Reading a modelled nanobody interface on a DUF1801 domain

The surface covered here belongs to a DUF1801 domain-containing protein from Actinomycetes. It mixes greasy patches with polar and charged ones, so a binder has to bury hydrophobic side chains and also answer charge. The binder is a nanobody, a single antibody domain that reaches its target mainly through three loops, CDR1 to CDR3. Both chains are numbered sequentially as shown, not by an antibody scheme.

Target sequence: MGTVDDYLAGLEPADADLVGRIYAVARTVAPQAEQGTSYGMPALLFRGKGLLAVMRARKHIGVYPFSAAAVEAVADRLTGIDHAKGTIRLPPDQPIDEELVRALVTARLAQIDGR

Starting nanobody: QVQLVETGGGLVQAGGSLRLSCAASGNTSNIVTMGWYRQAPGKQRELVAAIIDDGVTYYADSVQGRFTISRDNAKNAVYLQMNSLTPEDTAVYFCNAISAPDGDWADEYDYWGQGTQVTVSS

Predicted structure:
């Protein structure tokens, strides 16, 4: 049992579907990623580094690529989407932008691999 | 440099409650995560609860529904309300803070308090 799987099992079904879809898309880009804990959150890890954490907050879905550069790499897809240097806050009532997720994870993987 | 000071530990009977407090001081402007870990004798340190500055909370399964983490950003403080305590909650509780200057998360910005003992008697 992995940390992400355990986290998803504790979510309400609609939230588990949304958050789970983000992780599923991330795994298509990084199929070798392992589950673990990074900075106090269940997360996907790649080569021992935090790749992506996705958490359901009260008013949003928090997406944490652990990298300001990764967020900047997808800035064109973040028009109208709340975000900070290392965090994206997705609306919890909208379909997941899967291309955003792919681009974000691709950018973070490149950093972990040595850029 | 960030300094963390825990208070609120002590001895309590099973079924009782305690509230732990942790205050951060020093260069606190980039703290993004605060939380509580615990370590019982002979066991590894484990996460209890965390709160990220955007309001996300995460709890270990063993404390879900009994413990509540909260944060006062103006005071750079985090609190752990611990209800329905059992002897299995006995441990040293450590405050943790993580800084992410410029949005980059790195291990050298991971700060720990000295710990506060919580003992739950039957």
């Amino acid at each position: 049992m992995g940390t992400v799987d355990d986290y998803l099992a504790g979510l309400e079904p609609a939230d588990a579907d949304l958050v789970g879809r983000i992780y599923a898309v991330a795994r298509t880009v990084a199929p070798q990623a392992e589950q673990g804990t990074s900075y106090g959150m269940p997360a996907l890890l790649f080569r021992g580094k935090g790749l992506l954490a996705v958490m359901r907050a009260r008013k949003h879905i928090g997406v944490y690529p652990f990298s300001a550069a990764a967020v900047e790499a997808v800035a064109d897809r973040l028009t109208g989407i709340d975000h900070a240097k290392g965090t994206i806050r997705l609306p919890p009532d909208q379909p997941i932008d899967e291309e955003l997720v792919r681009a974000l994870v691709t950018a973070r993987l490149a950093q972990i691999d040595g850029r | 440099q960030v300094q963390l000071v825990e208070t609120g530990g002590g001895l309590v009977q099973a079924g009782g409650s305690l509230r732990l407090s942790c205050a951060a001081s020093g260069n606190t402007s980039n703290i993004v995560t605060m939380g509580w870990y615990r370590q019982a004798p002979g066991k590894q340190r484990e996460l209890v609860a965390a709160i990220i500055d955007d309001g996300v909370t995460y709890y270990a399964d063993s404390v879900q529904g009994r413990f509540t983490i909260s944060r006062d950003n103006a005071k750079n403080a985090v609190y752990l309300q611990m209800n329905s305590l059992t002897p299995e909650d006995t441990a040293v509780y450590f405050c943790n803070a993580i800084s992410a200057p410029d949005g980059d998360w790195a291990d050298e910005y991971d700060y720990w308090g000295q710990g506060t003992q919580v003992t739950v008697s039957s």

In the starting model, binder L47 and A50 lay against target G40, and I52 sat on M41 and Y64. D54 hydrogen-bonded to H60 and Y64 and formed a salt bridge with R89. V56 rested on M55, and Y58 on P42 and M55. In CDR3, I98 covered Y39, W105 covered Y39, M41 and F66, and G103 and D104 hydrogen-bonded to the backbone of A68.

The structures and the binding outcomes below were all computed, the outcomes being scored from predicted interfaces; nothing was measured. Each design was compared with the best so far, called the reference, which was at first the starting nanobody.

The first design was D54L+T57K+Y58E, all in CDR2. D54 held the polar contacts to H60, Y64 and R89, T57 only grazed M55, and Y58 covered P42 and M55. This binder was predicted to bind more weakly than the reference, which was kept. The model placed it too uncertainly for new contacts to be read. Leucine cannot pair with R89's charge, which may have contributed.

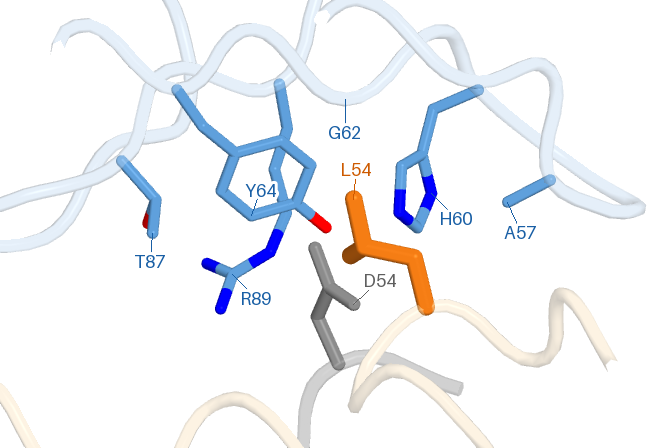
D54L near target H60, Y64 and R89, with the old side chain in gray, the new one in orange and the target in blue. The close-ups each come from a single predicted structure, whose polar contacts are dashed; the discussion ignores those that don't recur across predictions.

Next came I52P+Y58Q+D104F. I52 sat on M41 and Y64, Y58 on P42 and M55, and D104 hydrogen-bonded to the backbone of A68. The thing to know about this variant is that it was predicted to weaken the interaction with the target, so the reference stood. Again the placement was unreliable. Phenylalanine has no carboxylate to replace D104's polar contact, a plausible part of the loss.

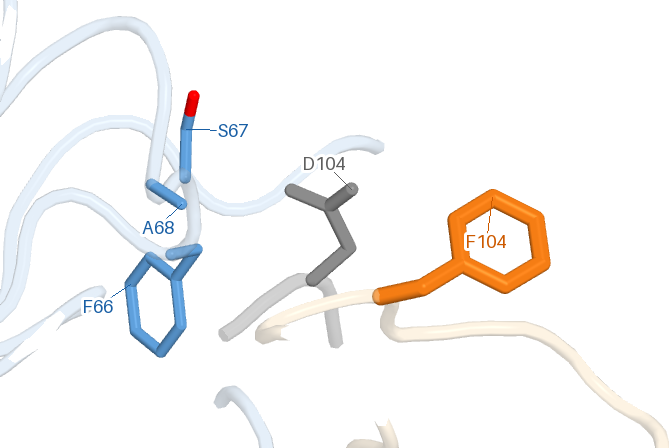
D104F, laid onto the earlier design's pose, near target F66, S67 and A68.

The third design, T33K+I98F+W105F, touched CDR1 and CDR3. T33 made slight contact with Y39, I98 packed against Y39, and W105 spanned Y39, M41 and F66. Binding-wise, the variant was predicted to be impaired, and the reference was unchanged. No dependable pose emerged. Phenylalanine is aromatic but smaller than tryptophan, so it may have covered less of that patch.

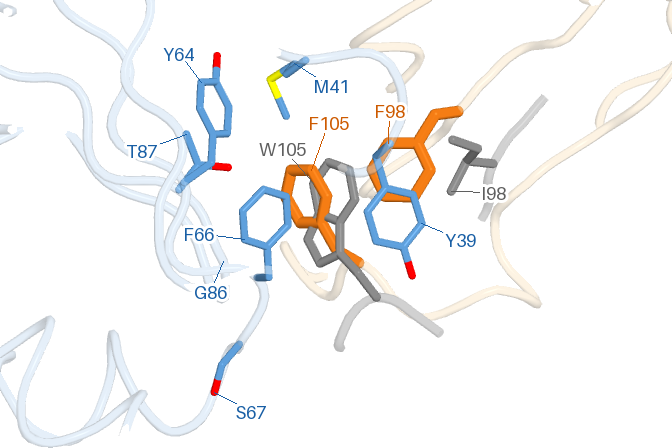
W105F and I98F near target Y39, M41, Y64 and F66.

I52F+D54E+D107F followed. I52 covered M41 and Y64, D54 reached H60, Y64 and R89, and D107 had no lasting contact. With these substitutions in place, the target was predicted to be engaged worse than by the reference, which was retained. The new contacts could not be trusted. Glutamate keeps the negative charge but is longer than aspartate, so charge alone may not have been enough at position 54.

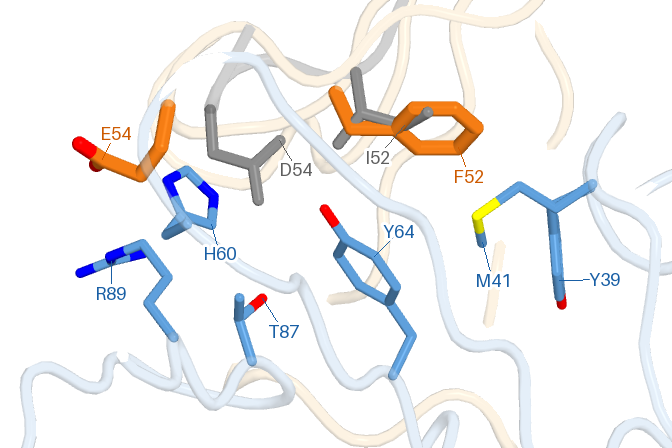
D54E and I52F near target M41, H60, Y64 and R89.

The next design was Y58E+D102E+A106T. Y58 lay on P42 and M55, D102 brushed A68 and K85, and A106 had no steady partner. Against the reference, the substitutions were predicted to leave a poorer binder, and they were not carried forward. The pose was too uncertain to interpret, though a charged glutamate is a poor substitute for an aromatic ring beside proline and methionine.

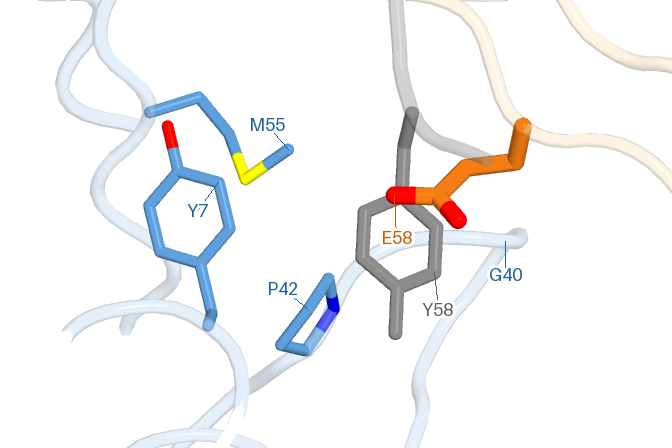
Y58E near target Y7, G40, P42 and M55.

Y58G+D104G+A106L came after it. Y58 covered P42 and M55, D104 hydrogen-bonded to A68's backbone, and A106 was still without a steady contact. Incorporating these substitutions was predicted to reduce affinity, so the reference held. No firm placement was obtained. Glycine has no side chain with which to replace either Y58 or D104, a likely contributor.

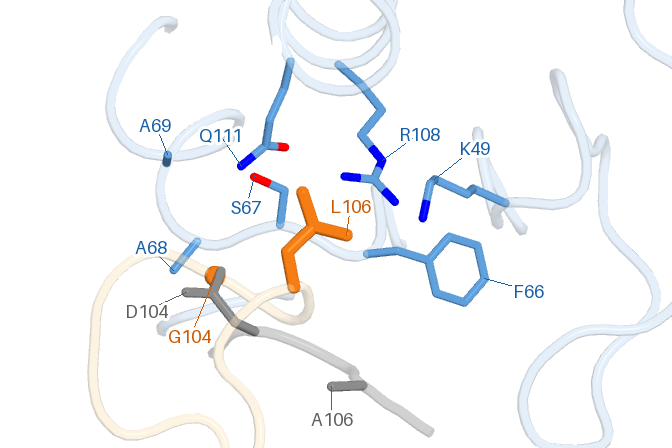
D104G and A106L near target K49, F66, A68 and R108.

I52F+V56F+Y58D changed three CDR2 positions. I52 packed on M41 and Y64, V56 on M55, and Y58 on P42 and M55. This binder was predicted to bind more weakly than the reference, which remained in use. Its contacts were unreadable. Aspartate's charge suits the P42 and M55 surface badly, but the two added phenylalanines could equally have mattered.

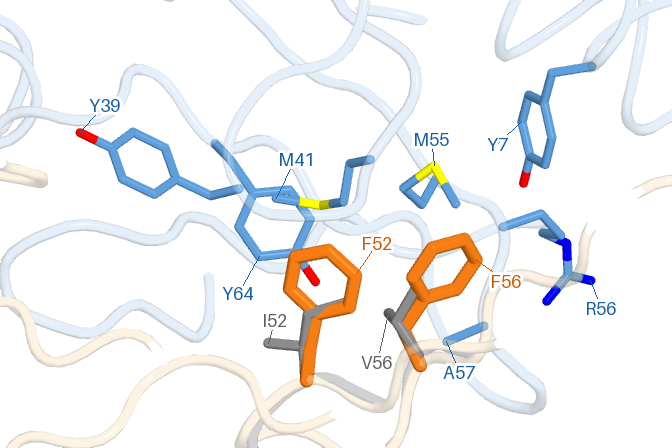
V56F and I52F, laid onto the earlier design's pose, near target M41, M55 and Y64.

D54Y+V56L+W105P joined CDR2 and CDR3 changes. D54 made its polar contacts with H60, Y64 and R89, V56 met M55, and W105 covered Y39, M41 and F66. The thing to know about this combination is that it was predicted to weaken the interaction, leaving the reference as before. The model was not confident in its pose. Tyrosine lacks D54's charge, and proline lacks W105's broad aromatic surface; either loss could have counted.

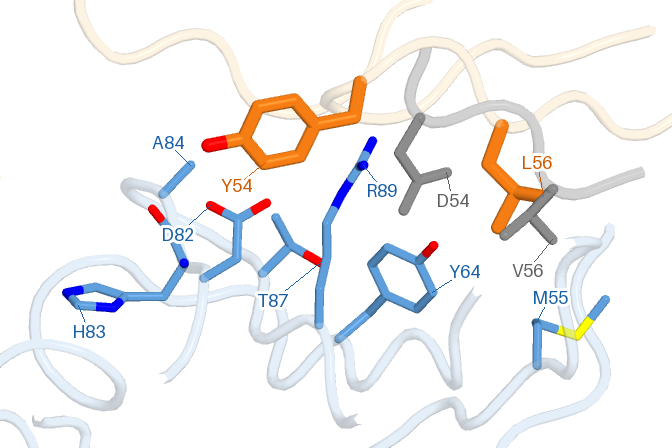
D54Y and V56L near target M55, Y64, T87 and R89.

I52L+A106D+D110Y was built on the same starting nanobody. I52 sat on M41 and Y64, while A106 and D110 had no steady contacts. Binding-wise, the variant was predicted to be far better, and it became the reference. L52 kept both contacts, D106 formed a salt bridge with R108, and Y110 gained nothing steady. The pose shifted: V32, T33 and A100 now met Y39, while D54's bond to H60 and G103's to A68 were lost. The new pairing of opposite charges probably helped, though the three substitutions were not separated.

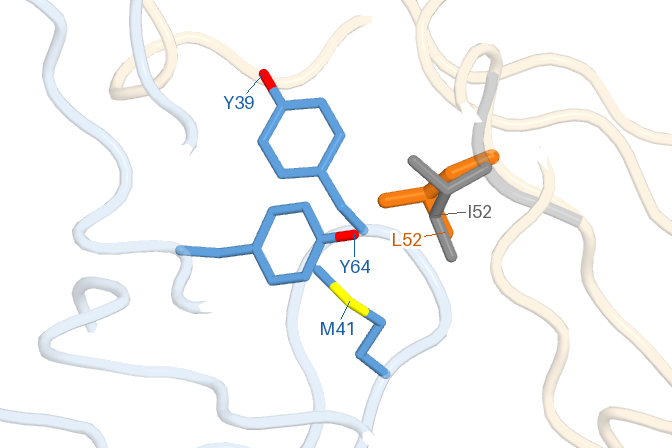
I52L near target Y39, M41 and Y64.

From that reference came D106P+E108G+Y110D. D106 paired with R108, E108 hydrogen-bonded to S38 and packed on Y39, and Y110 had no steady contact. With these substitutions in place, the target was predicted to be engaged worse than by the reference, which was kept. P106 lay on F66, G108 and D110 held nothing steadily, and the shifted pose lost the V32 and T33 contacts with Y39. Loss of the D106 charge is a reasonable partial explanation.

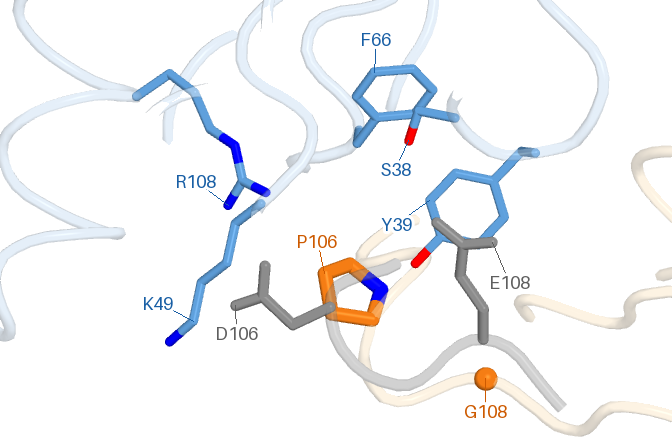
D106P and E108G near target S38, Y39, F66 and R108.

S99R+D107S+Y109D altered three more CDR3 positions. S99 and D107 only skimmed Y39, and Y109 had no steady contact. Against the reference, the substitutions were predicted to leave a better binder, and all three were carried forward. R99 still only skimmed Y39 and D109 remained without a partner, but the backbone of S107 now hydrogen-bonded to Y39. That bond may have helped; the contacts say little else about the gain.

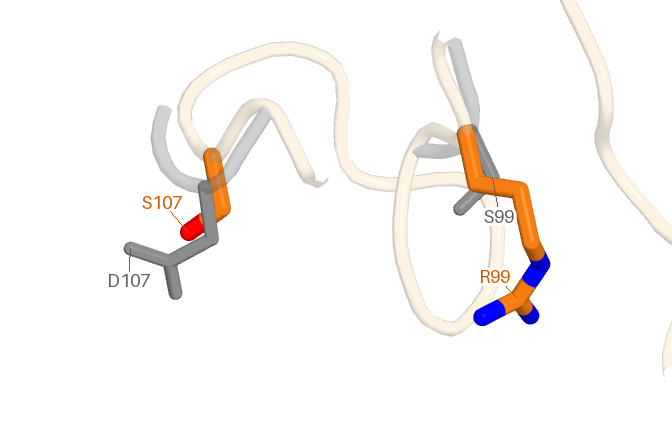
D107S and S99R, with no target residue close enough to be drawn.

The new reference was then changed by R99L+W105V+E108L. R99 skimmed Y39. W105 packed on Y39, Y64, F66 and G86, with a backbone hydrogen bond to Y39. E108 bonded to S38 and to Y39's backbone, and packed on both residues. Incorporating these substitutions was predicted to reduce affinity greatly, so the reference stayed. No reliable pose was available. Valine is much smaller than tryptophan, and leucine cannot replace glutamate's hydrogen bonds, so both may have contributed.

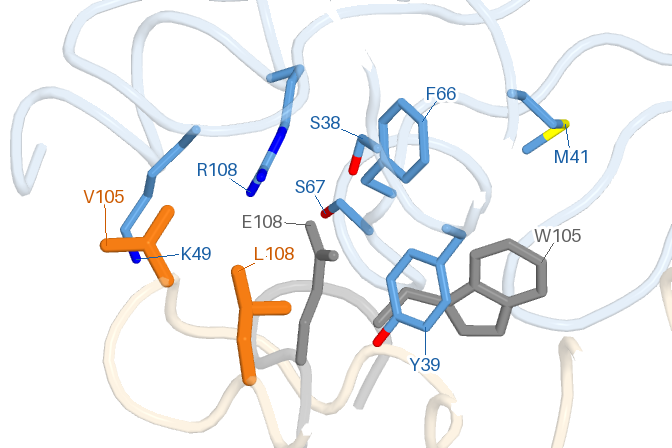
W105V and E108L, laid onto the earlier design's pose, near target S38, Y39, F66 and R108.

L52M+A100T+Y110K was next. L52 packed on M41 and Y64, A100 on Y39, and Y110 made marginal contact with Y39. This binder was predicted to bind far more weakly than the reference, which was retained. M52 and T100 kept their predecessors' contacts, while K110 had none that lasted. Those small changes do not explain so large a drop.

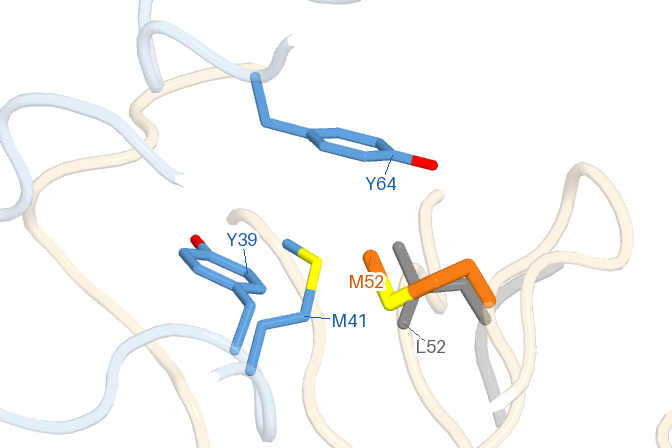
L52M near target Y39, M41 and Y64.

V32F+A100V+E108Y changed three residues that met Y39; E108 also bonded to S38. The thing to know about this variant is that it was predicted to weaken the interaction greatly, and the reference did not change. F32 moved onto M41 and Y64, V100 lost its contact, and Y108 kept only packing on Y39. Elsewhere, D54 lost its bond to Y64, and Y58 its contacts with Y7 and M55. The loss of E108's acidic group may have been one cause among several.

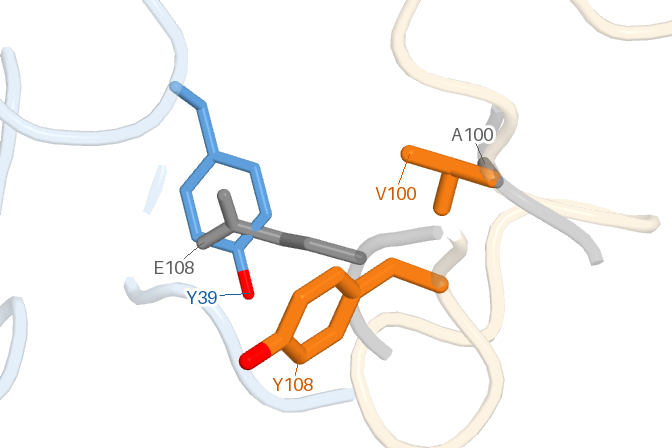
E108Y and A100V near target Y39, with the old binder laid onto the new pose.

L52V+Y58F+E108D made three conservative-looking swaps. L52 covered M41 and Y64, Y58 covered Y7, P42 and M55, and E108 bonded to S38 and Y39's backbone. Binding-wise, the variant was predicted to be severely impaired, and it was set aside. V52 kept only M41, F58 kept all three contacts, and D108 merely grazed Y39. Aspartate has E108's charge but a shorter side chain, which may explain part of the loss.

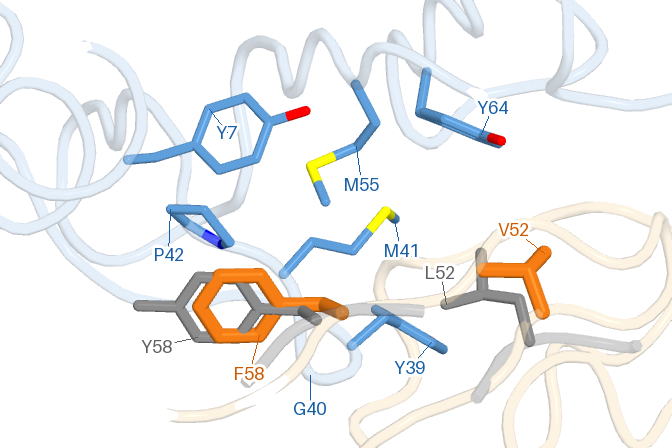
Y58F and L52V near target Y7, M41, M55 and Y64.

T57A+D106P+E108H came next. T57 grazed M55. D106 formed salt bridges with K49 and R108 and a backbone-to-backbone hydrogen bond with F66, while E108 bonded to S38 and Y39. With these substitutions in place, the target was predicted to be engaged far worse than by the reference, which was kept. A57 still grazed M55, P106 made only marginal contacts, and H108 kept packing on Y39 alone. Proline's lack of charge offers a likely partial reason.

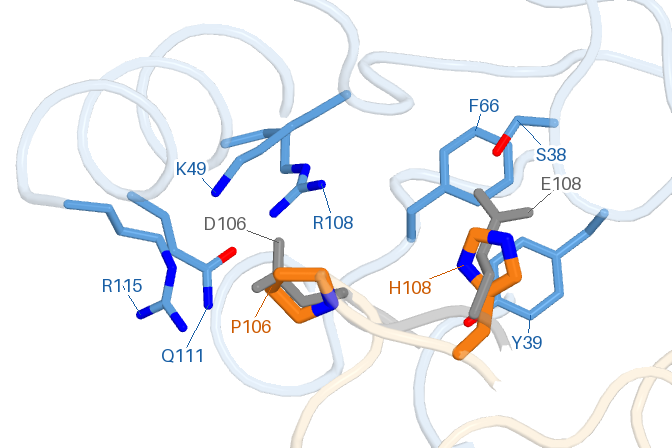
D106P and E108H near target S38, Y39, K49 and R108.

T33P+A50I+Y58D spread across CDR1 and CDR2. T33 packed on Y39 and its side chain bonded to that residue's backbone; A50 lay on G40, and Y58 on Y7, P42 and M55. Against the reference, the substitutions were predicted to leave a far poorer binder, and the reference stood. P33 kept only the packing, I50 added M41, and D58 kept only M55. The extra greasy contact did not offset the rest, perhaps because aspartate lacks tyrosine's aromatic surface.

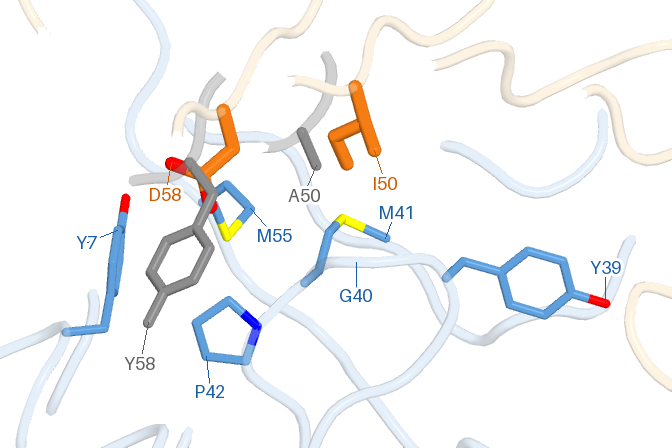
Y58D and A50I near target Y7, G40, M41, P42 and M55.

T33I+L52F+D54N altered another three residues. T33 bonded to Y39's backbone, L52 covered M41 and Y64, and D54 hydrogen-bonded to Y64. Incorporating these substitutions was predicted to reduce affinity greatly, so the reference was retained. The placement was too doubtful to show what replaced those contacts. Isoleucine cannot make T33's side-chain hydrogen bond, which may be part of the answer.

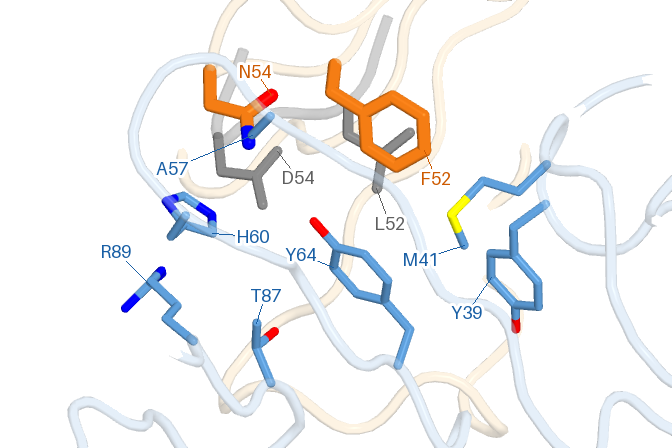
D54N and L52F near target Y39, M41, Y64 and R89.

D54P+I98L+D106E was tried on the same reference. D54 bonded to Y64, I98 packed on Y39, and D106 held K49, R108 and F66's backbone. This binder was predicted to bind far more weakly than the reference, which remained in place. P54 landed on L11 and R56, L98 added M41, and E106 barely met Y39. The pose shifted, and V32 and T33 lost their contacts with Y39. Glutamate keeps aspartate's charge but is longer, so both charge and size may matter at position 106.

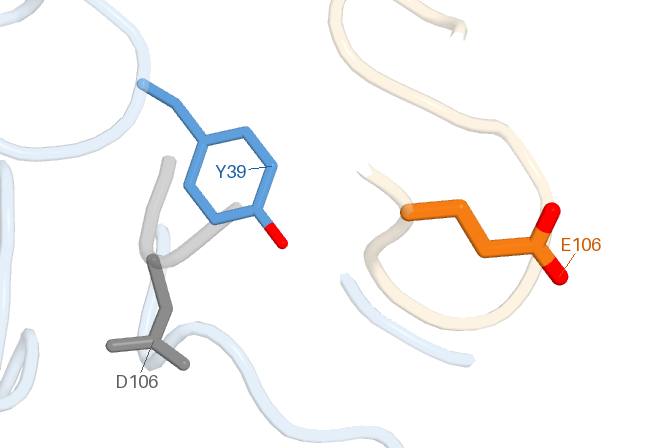
D106E near target Y39, with the old binder laid onto the new pose.

The overall best was therefore the S99R+D107S+Y109D design, which also carried I52L+A106D+D110Y. It was predicted to bind far better than the starting nanobody, with a confidently modelled interface.

Best nanobody: QVQLVETGGGLVQAGGSLRLSCAASGNTSNIVTMGWYRQAPGKQRELVAAILDDGVTYYADSVQGRFTISRDNAKNAVYLQMNSLTPEDTAVYFCNAIRAPDGDWDSEDYYWGQGTQVTVSS

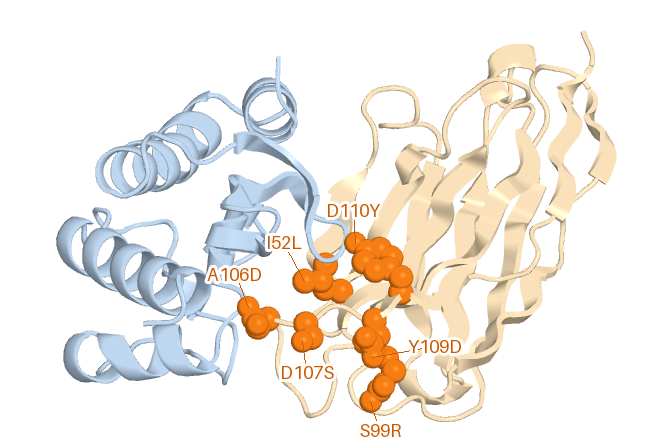
The whole final complex, with the target in pale blue, the binder in pale orange, and side chains that differ from the start as orange spheres.

For this target, the predictions favor a binder that surrounds Y39 and places acids where they are answered. W105 should stay a large aromatic, since phenylalanine, valine and proline all appeared in weaker designs. Around it, V32, I98 and A100 supply modest hydrophobic contacts to Y39, while T33 adds a small polar side chain that bonds to its backbone. In CDR2, leucine at 52 suits M41 and Y64, and tyrosine at 58 suits Y7, P42 and M55; V56 also covers M55, and A50 fits against G40.

The acids need the most care. D106 faces K49 and R108, E108 reaches S38 and Y39's backbone, and D54 bonds to Y64. Every replacement tried for these three accompanied a predicted loss, including swaps between aspartate and glutamate, so the predictions favor keeping both the charge and the length. What to avoid is acid or glycine at 58, proline at 52, 54, 105 or 106, and uncharged residues at 106 or 108. Substitutions always came in threes, so these are lessons about likely contributors, not proven single causes.